Reading the interface of a minibinder for a SET domain protein

The target is a SET domain-containing protein from Ochrophyta: MSSVIPAESKIDCSKVYVKQSNFSNEETGMFDGAFAAVAFKEGDLIEKGVMRRLPDGFDGNTCPYIFTWSTERPNKTWGMGSGCAPFYNTCKEGTANTRMVRYFDEDRFEIFATRDIAKDEELLHTYISLKWRTCFQELNDIVHQDDSEHKSEES

The starting design is a minibinder of 89 residues: SFMLNMKLASIDAQLKIVKGQISMYEDIEAALQKRVARLKKEDEKGNAGEIAATEAQIAAVNATLTTLNKENNRLEIARADVMKAIKAQ

Modelled complex:
């Protein structure tokens, strides 16, 4: 039977799957990542979804599965992304293969390929906000300095 | 089309600049936040003036970052729109 996500659906994560990240090791610990279920060409839409806003006063800096959901600094709004979004690990801009576009007024997002991506390749966000946040090095440094999770400041 | 690809290249150049500025100001804020934390741990009452001055610097950096984040968001959405137009040809 063919499964097709209707075009009007606000959520489509059918081309992404979740398994243990290729970046898991003794230093970083074991954690999940998002992977391409099909090949993508640069500019292809990988996933679309919605952002559920969390209550005021939630401290998102300690939760690795949520996103900052505003352009304001300091950030006061956090959201939980639908589908596979919580499982994309982050890397510095030059190593990532995806880009999230955030539509804050509509509480939705789109994730695009920033280069050609092979089937089964791990999907990694480009982030702009923190040089010290790499998938591996920042996590190790933060654990020695404080208890911040590697995803809690992503967005 | 040629025009859409030129627009995409222009947006990408602007994004590179804005993202570099955001990264720089975020590093500055992180350093200032660490300074505030250290001053509070050492002697919050005795360092109250220096803490307040440093927090004022953080507020100024955050105002700049708010502007840069708004511009980055506008550019990312514009880029997505251009990409959709290119793919629709």
């Amino acid at each position: 039977m063919s499964s097709v996500i209707p075009a009007e659906s606000k959520i489509d994560c059918s081309k992404v799957y979740v398994k243990q990240s290729n970046f898991s090791n003794e230093e970083t610990g074991m954690f999940d990542g998002a992977f391409a279920a099909v090949a993508f060409k640069e500019g292809d839409l990988i996933e679309k979804g919605v952002m559920r806003r969390l209550p005021d006063g939630f401290d998102g800096n300690t939760c690795p599965y949520i996103f900052t959901w505003s352009t304001e600094r300091p950030n006061k709004t956090w959201g939980m992304g639908s589908g596979c979004a919580p499982f994309y690990n982050t890397c510095k801009e030059g190593t990532a293969n995806t880009r999230m576009v955030r539509y804050f007024d509509e509480d939705r997002f789109e994730i695009f390929a920033t280069r050609d991506i092979a089937k089964d390749e791990e999907l990694l966000h480009t982030y702009i906000s923190l040089k010290w946040r790499t998938c591996f090095q920042e996590l190790n440094d933060i654990v020695h300095q404080d208890d911040s999770e590697h995803k809690s400041e992503e967005s | 089309s040629f025009m859409l690809n030129m627009k995409l290249a222009s947006i990408d150049a602007q994004l590179k600049i804005v993202k570099g500025q955001i990264s720089m100001y975020e590093d500055i804020e992180a350093a200032l936040q660490k300074r505030v934390a250290r001053l509070k741990k050492e002697d919050e009452k005795g360092n109250a003036g220096e803490i307040a001055a440093t927090e004022a610097q953080i507020a100024a950096v955050n105002a700049t970052l708010t502007t840069l984040n708004k511009e980055n968001n506008r550019l990312e959405i514009a880029r997505a729109d251009v990409m959709k137009a290119i793919k629709a040809q």

The binder meets the target with two helices. Helix 1 offers acidic side chains to the target's loop residues R73 and K131. Helix 2 runs from the target's T71, E72 and R73, past F104, to a strand surface bearing R99, V101, Y103, E110 and F112. Every structure and binding outcome here is computed rather than measured. Each mutant is made from the running best, initially the starting design, and all changes are in the binder.

Are S23D, N73I and E76R together predicted to weaken or strengthen binding? They weaken it greatly, leaving no reliable pose. Binder S23 has no steady contact, N73 lies against target F104, and E76 forms a salt bridge with target R99. Arginine at 76 would turn that attraction into repulsion, a plausible cause, though the three changes cannot be separated.

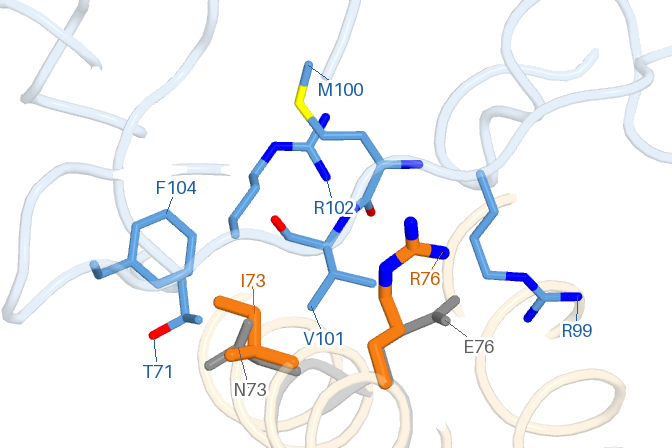
N73I and E76R laid onto the earlier pose near target R99, V101, R102 and F104, with old side chains gray, new ones orange and target residues blue. Each close-up shows one of several predicted models, with close polar atoms joined by dashes; the text counts only contacts that most of the models share.

Compared with the running best, does the mutant with E29R, E76A and K84G have improved predicted binding? No, it declines sharply, and the binder's placement becomes uncertain. These helix 1 and helix 2 residues originally form salt bridges with target R73, R99 and E110, respectively. All three pairings are given up, and glycine may also loosen helix 2.

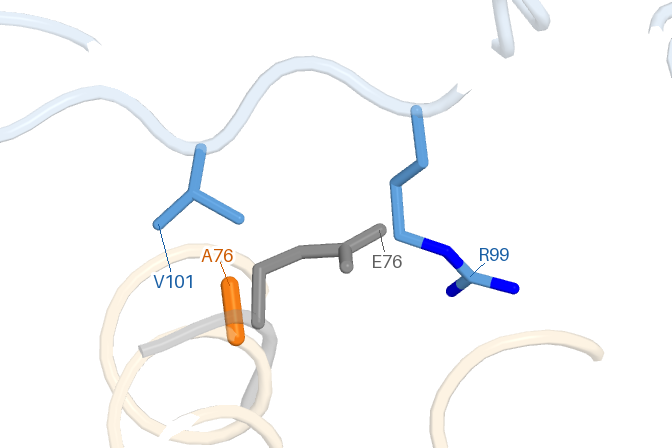
E76A laid onto the earlier pose beside target R99 and V101.

What is the best estimate for A37K: does it strengthen, weaken or preserve binding? By this estimate it weakens it greatly, with no dependable pose. Binder A37, in helix 1, has no steady contact with the target, so the contacts do not explain the loss.

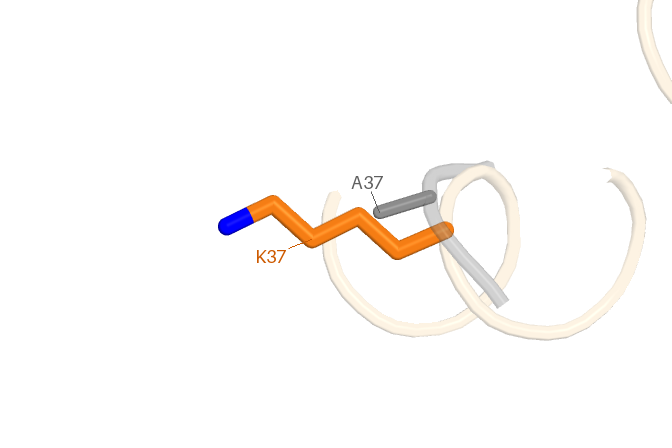
A37K laid onto the earlier pose, with no target residue close enough to draw.

Can K84E be ordered without worrying about losing binding? No, binding is predicted to drop steeply, and no convincing complex forms. Binder K84 pairs with target E110. Glutamate removes that salt bridge and would put two negative charges together, which probably accounts for the drop.

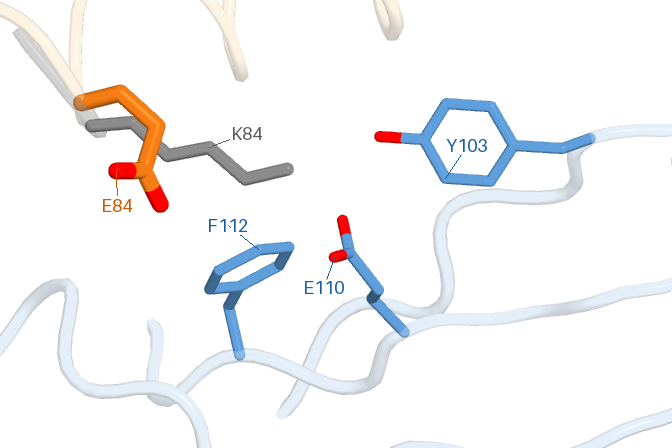
K84E laid onto the earlier pose near target Y103, E110 and F112.

After A30V, is the binder expected to hold the target more or less avidly? Far less avidly, it seems, and without a settled pose. Binder A30 rests against target W132. Valine branches close to the backbone and suits helices less well than alanine, so its shape may be awkward here.

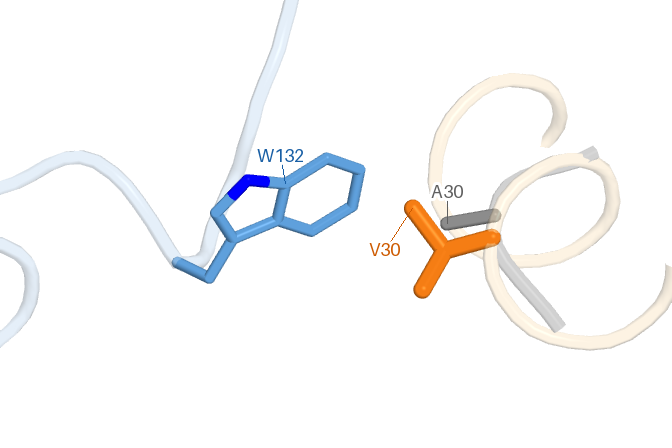
A30V laid onto the earlier pose beside target W132.

Do E76V, I77F and K87H damage the modelled interface? Yes, binding likely suffers badly, and the pose is unresolved. The changes remove the acid facing target R99, enlarge the side chain against target Y103, and replace the lysine paired with target D44 by a mostly uncharged histidine. Any of these could contribute.

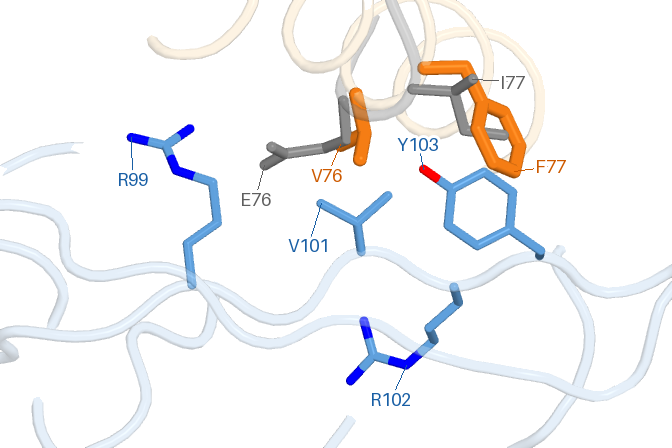
I77F and E76V laid onto the earlier pose near target R99, V101, R102 and Y103.

Do R79A and K87R weaken or strengthen predicted binding? They weaken it greatly, giving no trustworthy pose. Binder R79 lies against target R99 despite their like charges, so alanine should relieve repulsion but sacrifice packing. Arginine at 87 keeps the charge that pairs with target D44 but alters its geometry. Charge alone does not explain this result.

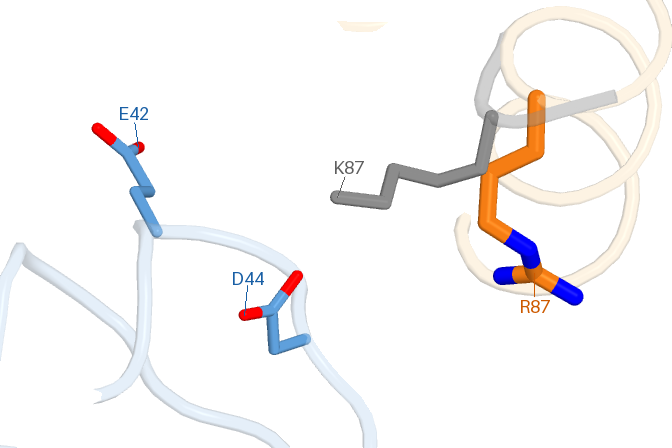
K87R laid onto the earlier pose near target E42 and D44.

Against the running best, does the mutant with A30K, A37K and K84W have improved predicted binding? Yes, it improves, and this becomes the running best. Binder W84 trades the salt bridge for packing against target L45, E110 and F112, plus a hydrogen bond to E110. Binder K87 gains a hydrogen bond to the backbone of target G43. At binder position 30, the contact with target W132 gives way to a graze of K131, while K37 has no steady partner.

The broad tryptophan ring is an appealing explanation, but no mutant isolates it. A37K, so costly alone, is tolerated in this company.

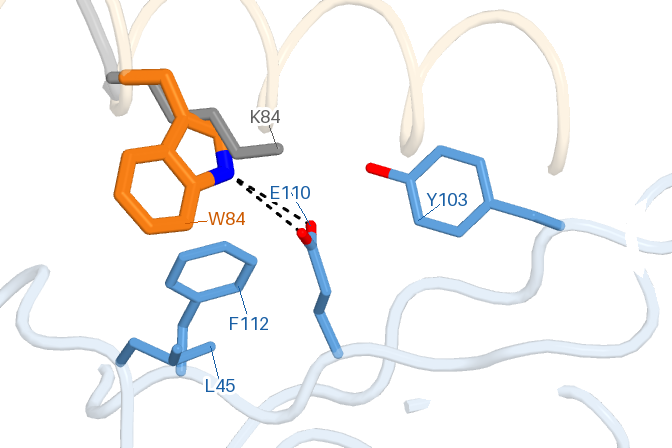
K84W among target L45, Y103, E110 and F112.

Is R38K estimated to strengthen, weaken or preserve binding? It strengthens it, by this estimate, and is carried forward. Neither side chain at this helix 1 position makes steady contact with the target. Binder I22 regains its original packing against target I128, so the benefit may be indirect.

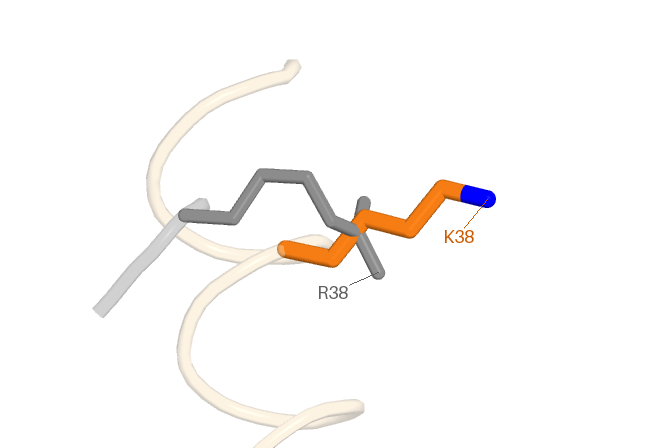
R38K, with no target residue close enough to draw.

Can K19D, T66D and I77D be ordered together without fear of losing binding? No, a large drop is predicted, with no reliable placement. Binder K19 only brushes target E93 and I128. Binder T66 packs against target E72 and hydrogen bonds to the backbone of R73, while binder I77 lies on target Y103. Aspartates would put negative charge beside an acid and against an aromatic ring, both probably unfavorable.

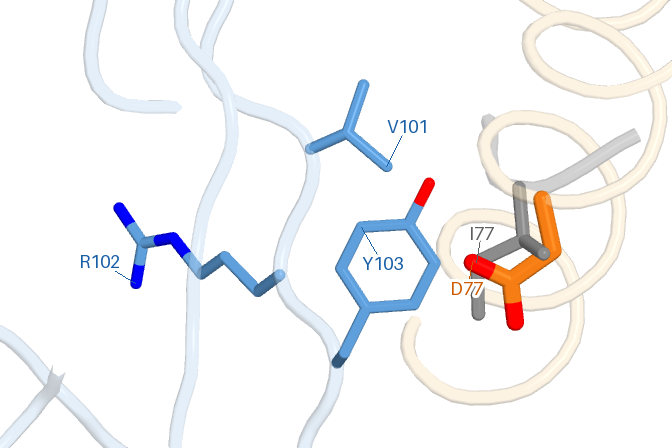
I77D laid onto the earlier pose near target V101, R102 and Y103.

After E26D, T66A and E76I, is the modelled binding more or less avid? Much less avid, it seems, and the pose is again uncertain. Binder E26 packs and pairs with target R73, which the shorter aspartate may struggle to reach. Alanine at 66 lacks threonine's hydrogen-bonding hydroxyl. Isoleucine at 76 might still pack on target V101 but cannot pair with R99. The blame cannot be apportioned.

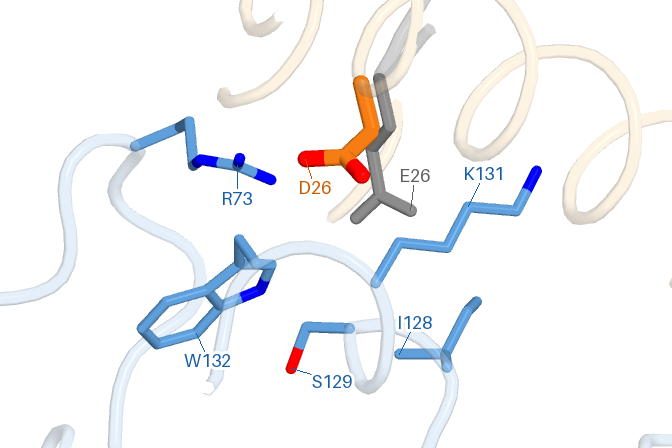
E26D laid onto the earlier pose near target R73, I128, S129, K131 and W132.

Do K70R and A80V damage the predicted interface? No, binding likely holds, and the running best stays as it is. Binder R70 keeps the contact with target T71 and adds a salt bridge to E72. Binder V80 touches target V101 and F112, as alanine does. Meanwhile, binder I22, R79 and M83 lose their packing against target I128, R99 and G43, respectively, perhaps offsetting any gain.

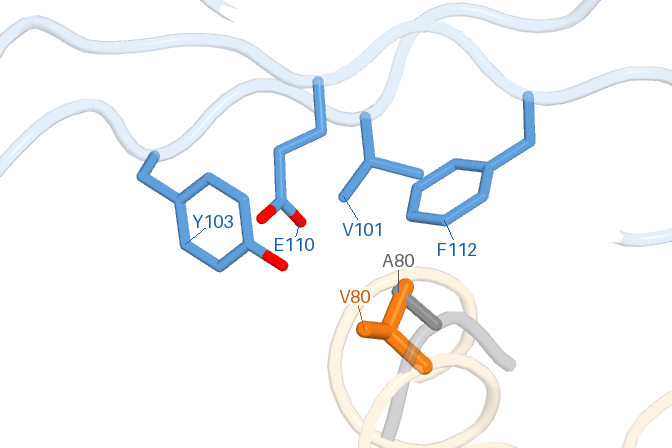
A80V among target V101, Y103, E110 and F112.

Are K19R and I77L expected to weaken or strengthen binding? They weaken it, and are not kept. Binder R19 packs against target I128 but comes near the like charge of R99. Binder L77 still meets target Y103, yet binder A80 loses touch with target F112. Either repulsion or an altered fit along helix 2 could be responsible.

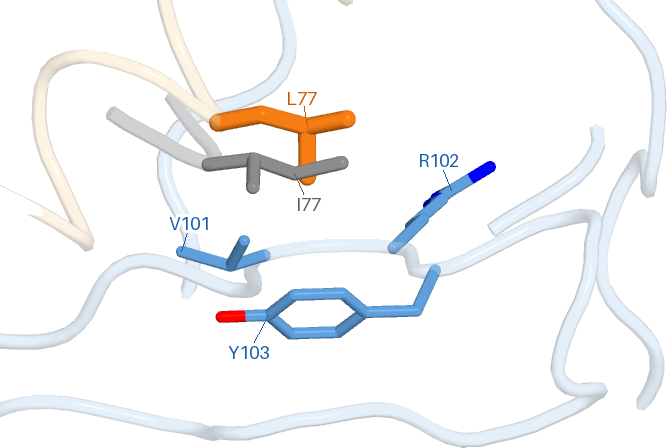
I77L near target V101, R102 and Y103.

Compared with the running best, does N69A improve predicted binding? No, binding is on a par, and N69 stays. Alanine keeps the packing against target T71 but gives up the hydrogen bond to its backbone. Binder I22 also leaves target I128, and binder E29 loses its salt bridge with target R73. These contacts appear dispensable in this setting.

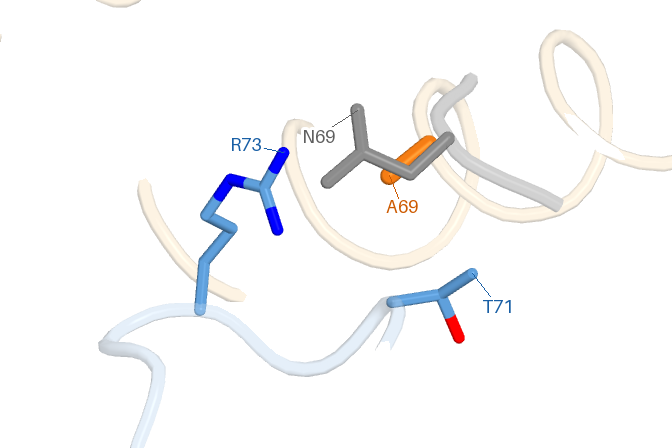
N69A beside target T71 and R73.

Do S10A and A80V strengthen, weaken or preserve estimated binding? They strengthen it, by this estimate, and both are kept. Binder position 10 has no steady contact before or after, though alanine may stabilize helix 1. Valine at 80 may better fill the nonpolar space by target V101 and F112. Binder I22 loses its packing against target I128, as do binder E76 and R79 against target R99. Since A80V brings no net gain alongside K70R, it cannot be credited alone.

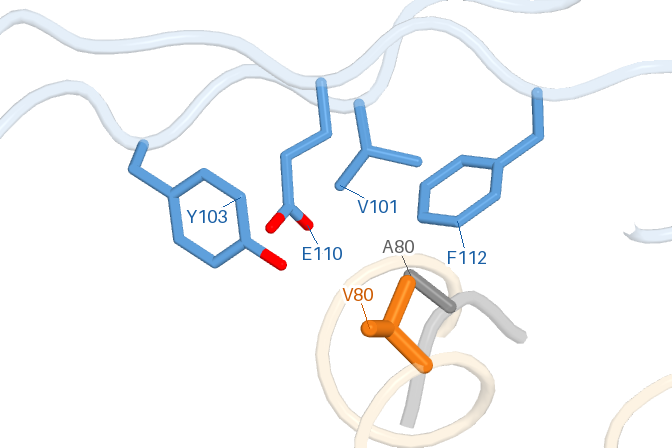
A80V near target V101, Y103, E110 and F112.

The best design overall carries S10A, A30K, A37K, R38K, A80V and K84W, and is predicted with a confident interface to bind far better than the start: SFMLNMKLAAIDAQLKIVKGQISMYEDIEKALQKRVKKLKKEDEKGNAGEIAATEAQIAAVNATLTTLNKENNRLEIARVDVMWAIKAQ

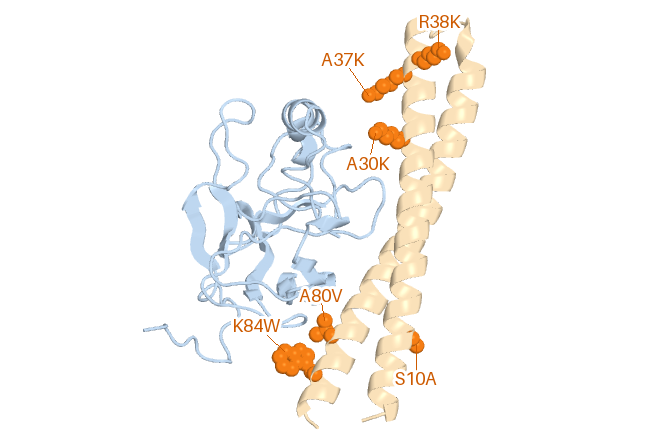
The final complex, with the target pale blue, the binder pale orange and side chains that differ from the start as orange spheres.

The predictions favor an acidic face on helix 1, with binder E26 and E29 pairing with target R73 and binder D27 with target K131. On helix 2, binder N62, L65, T66, N69 and K70 cover the target loop from T71 to P74. Polar side chains at binder 66 and 73 reach the backbones of target R73 and R102, while position 69 also accepts alanine. The target's strands seem to suit compact nonpolar groups: binder I77 against Y103, and binder V80 against V101 and F112.

Glutamate looks safest at binder 76, where it ends up packing on target V101, although it is only ever replaced alongside other changes. Tryptophan is accepted at binder 84, but its contacts are not steady in the final model. The clearest things to avoid are glutamate at 84 and valine at 30, with weaker evidence against aspartate at 66 or 77. Positions away from the interface, such as binder 37 and 38, also shift predicted binding, so each change needs judging in the design that carries it.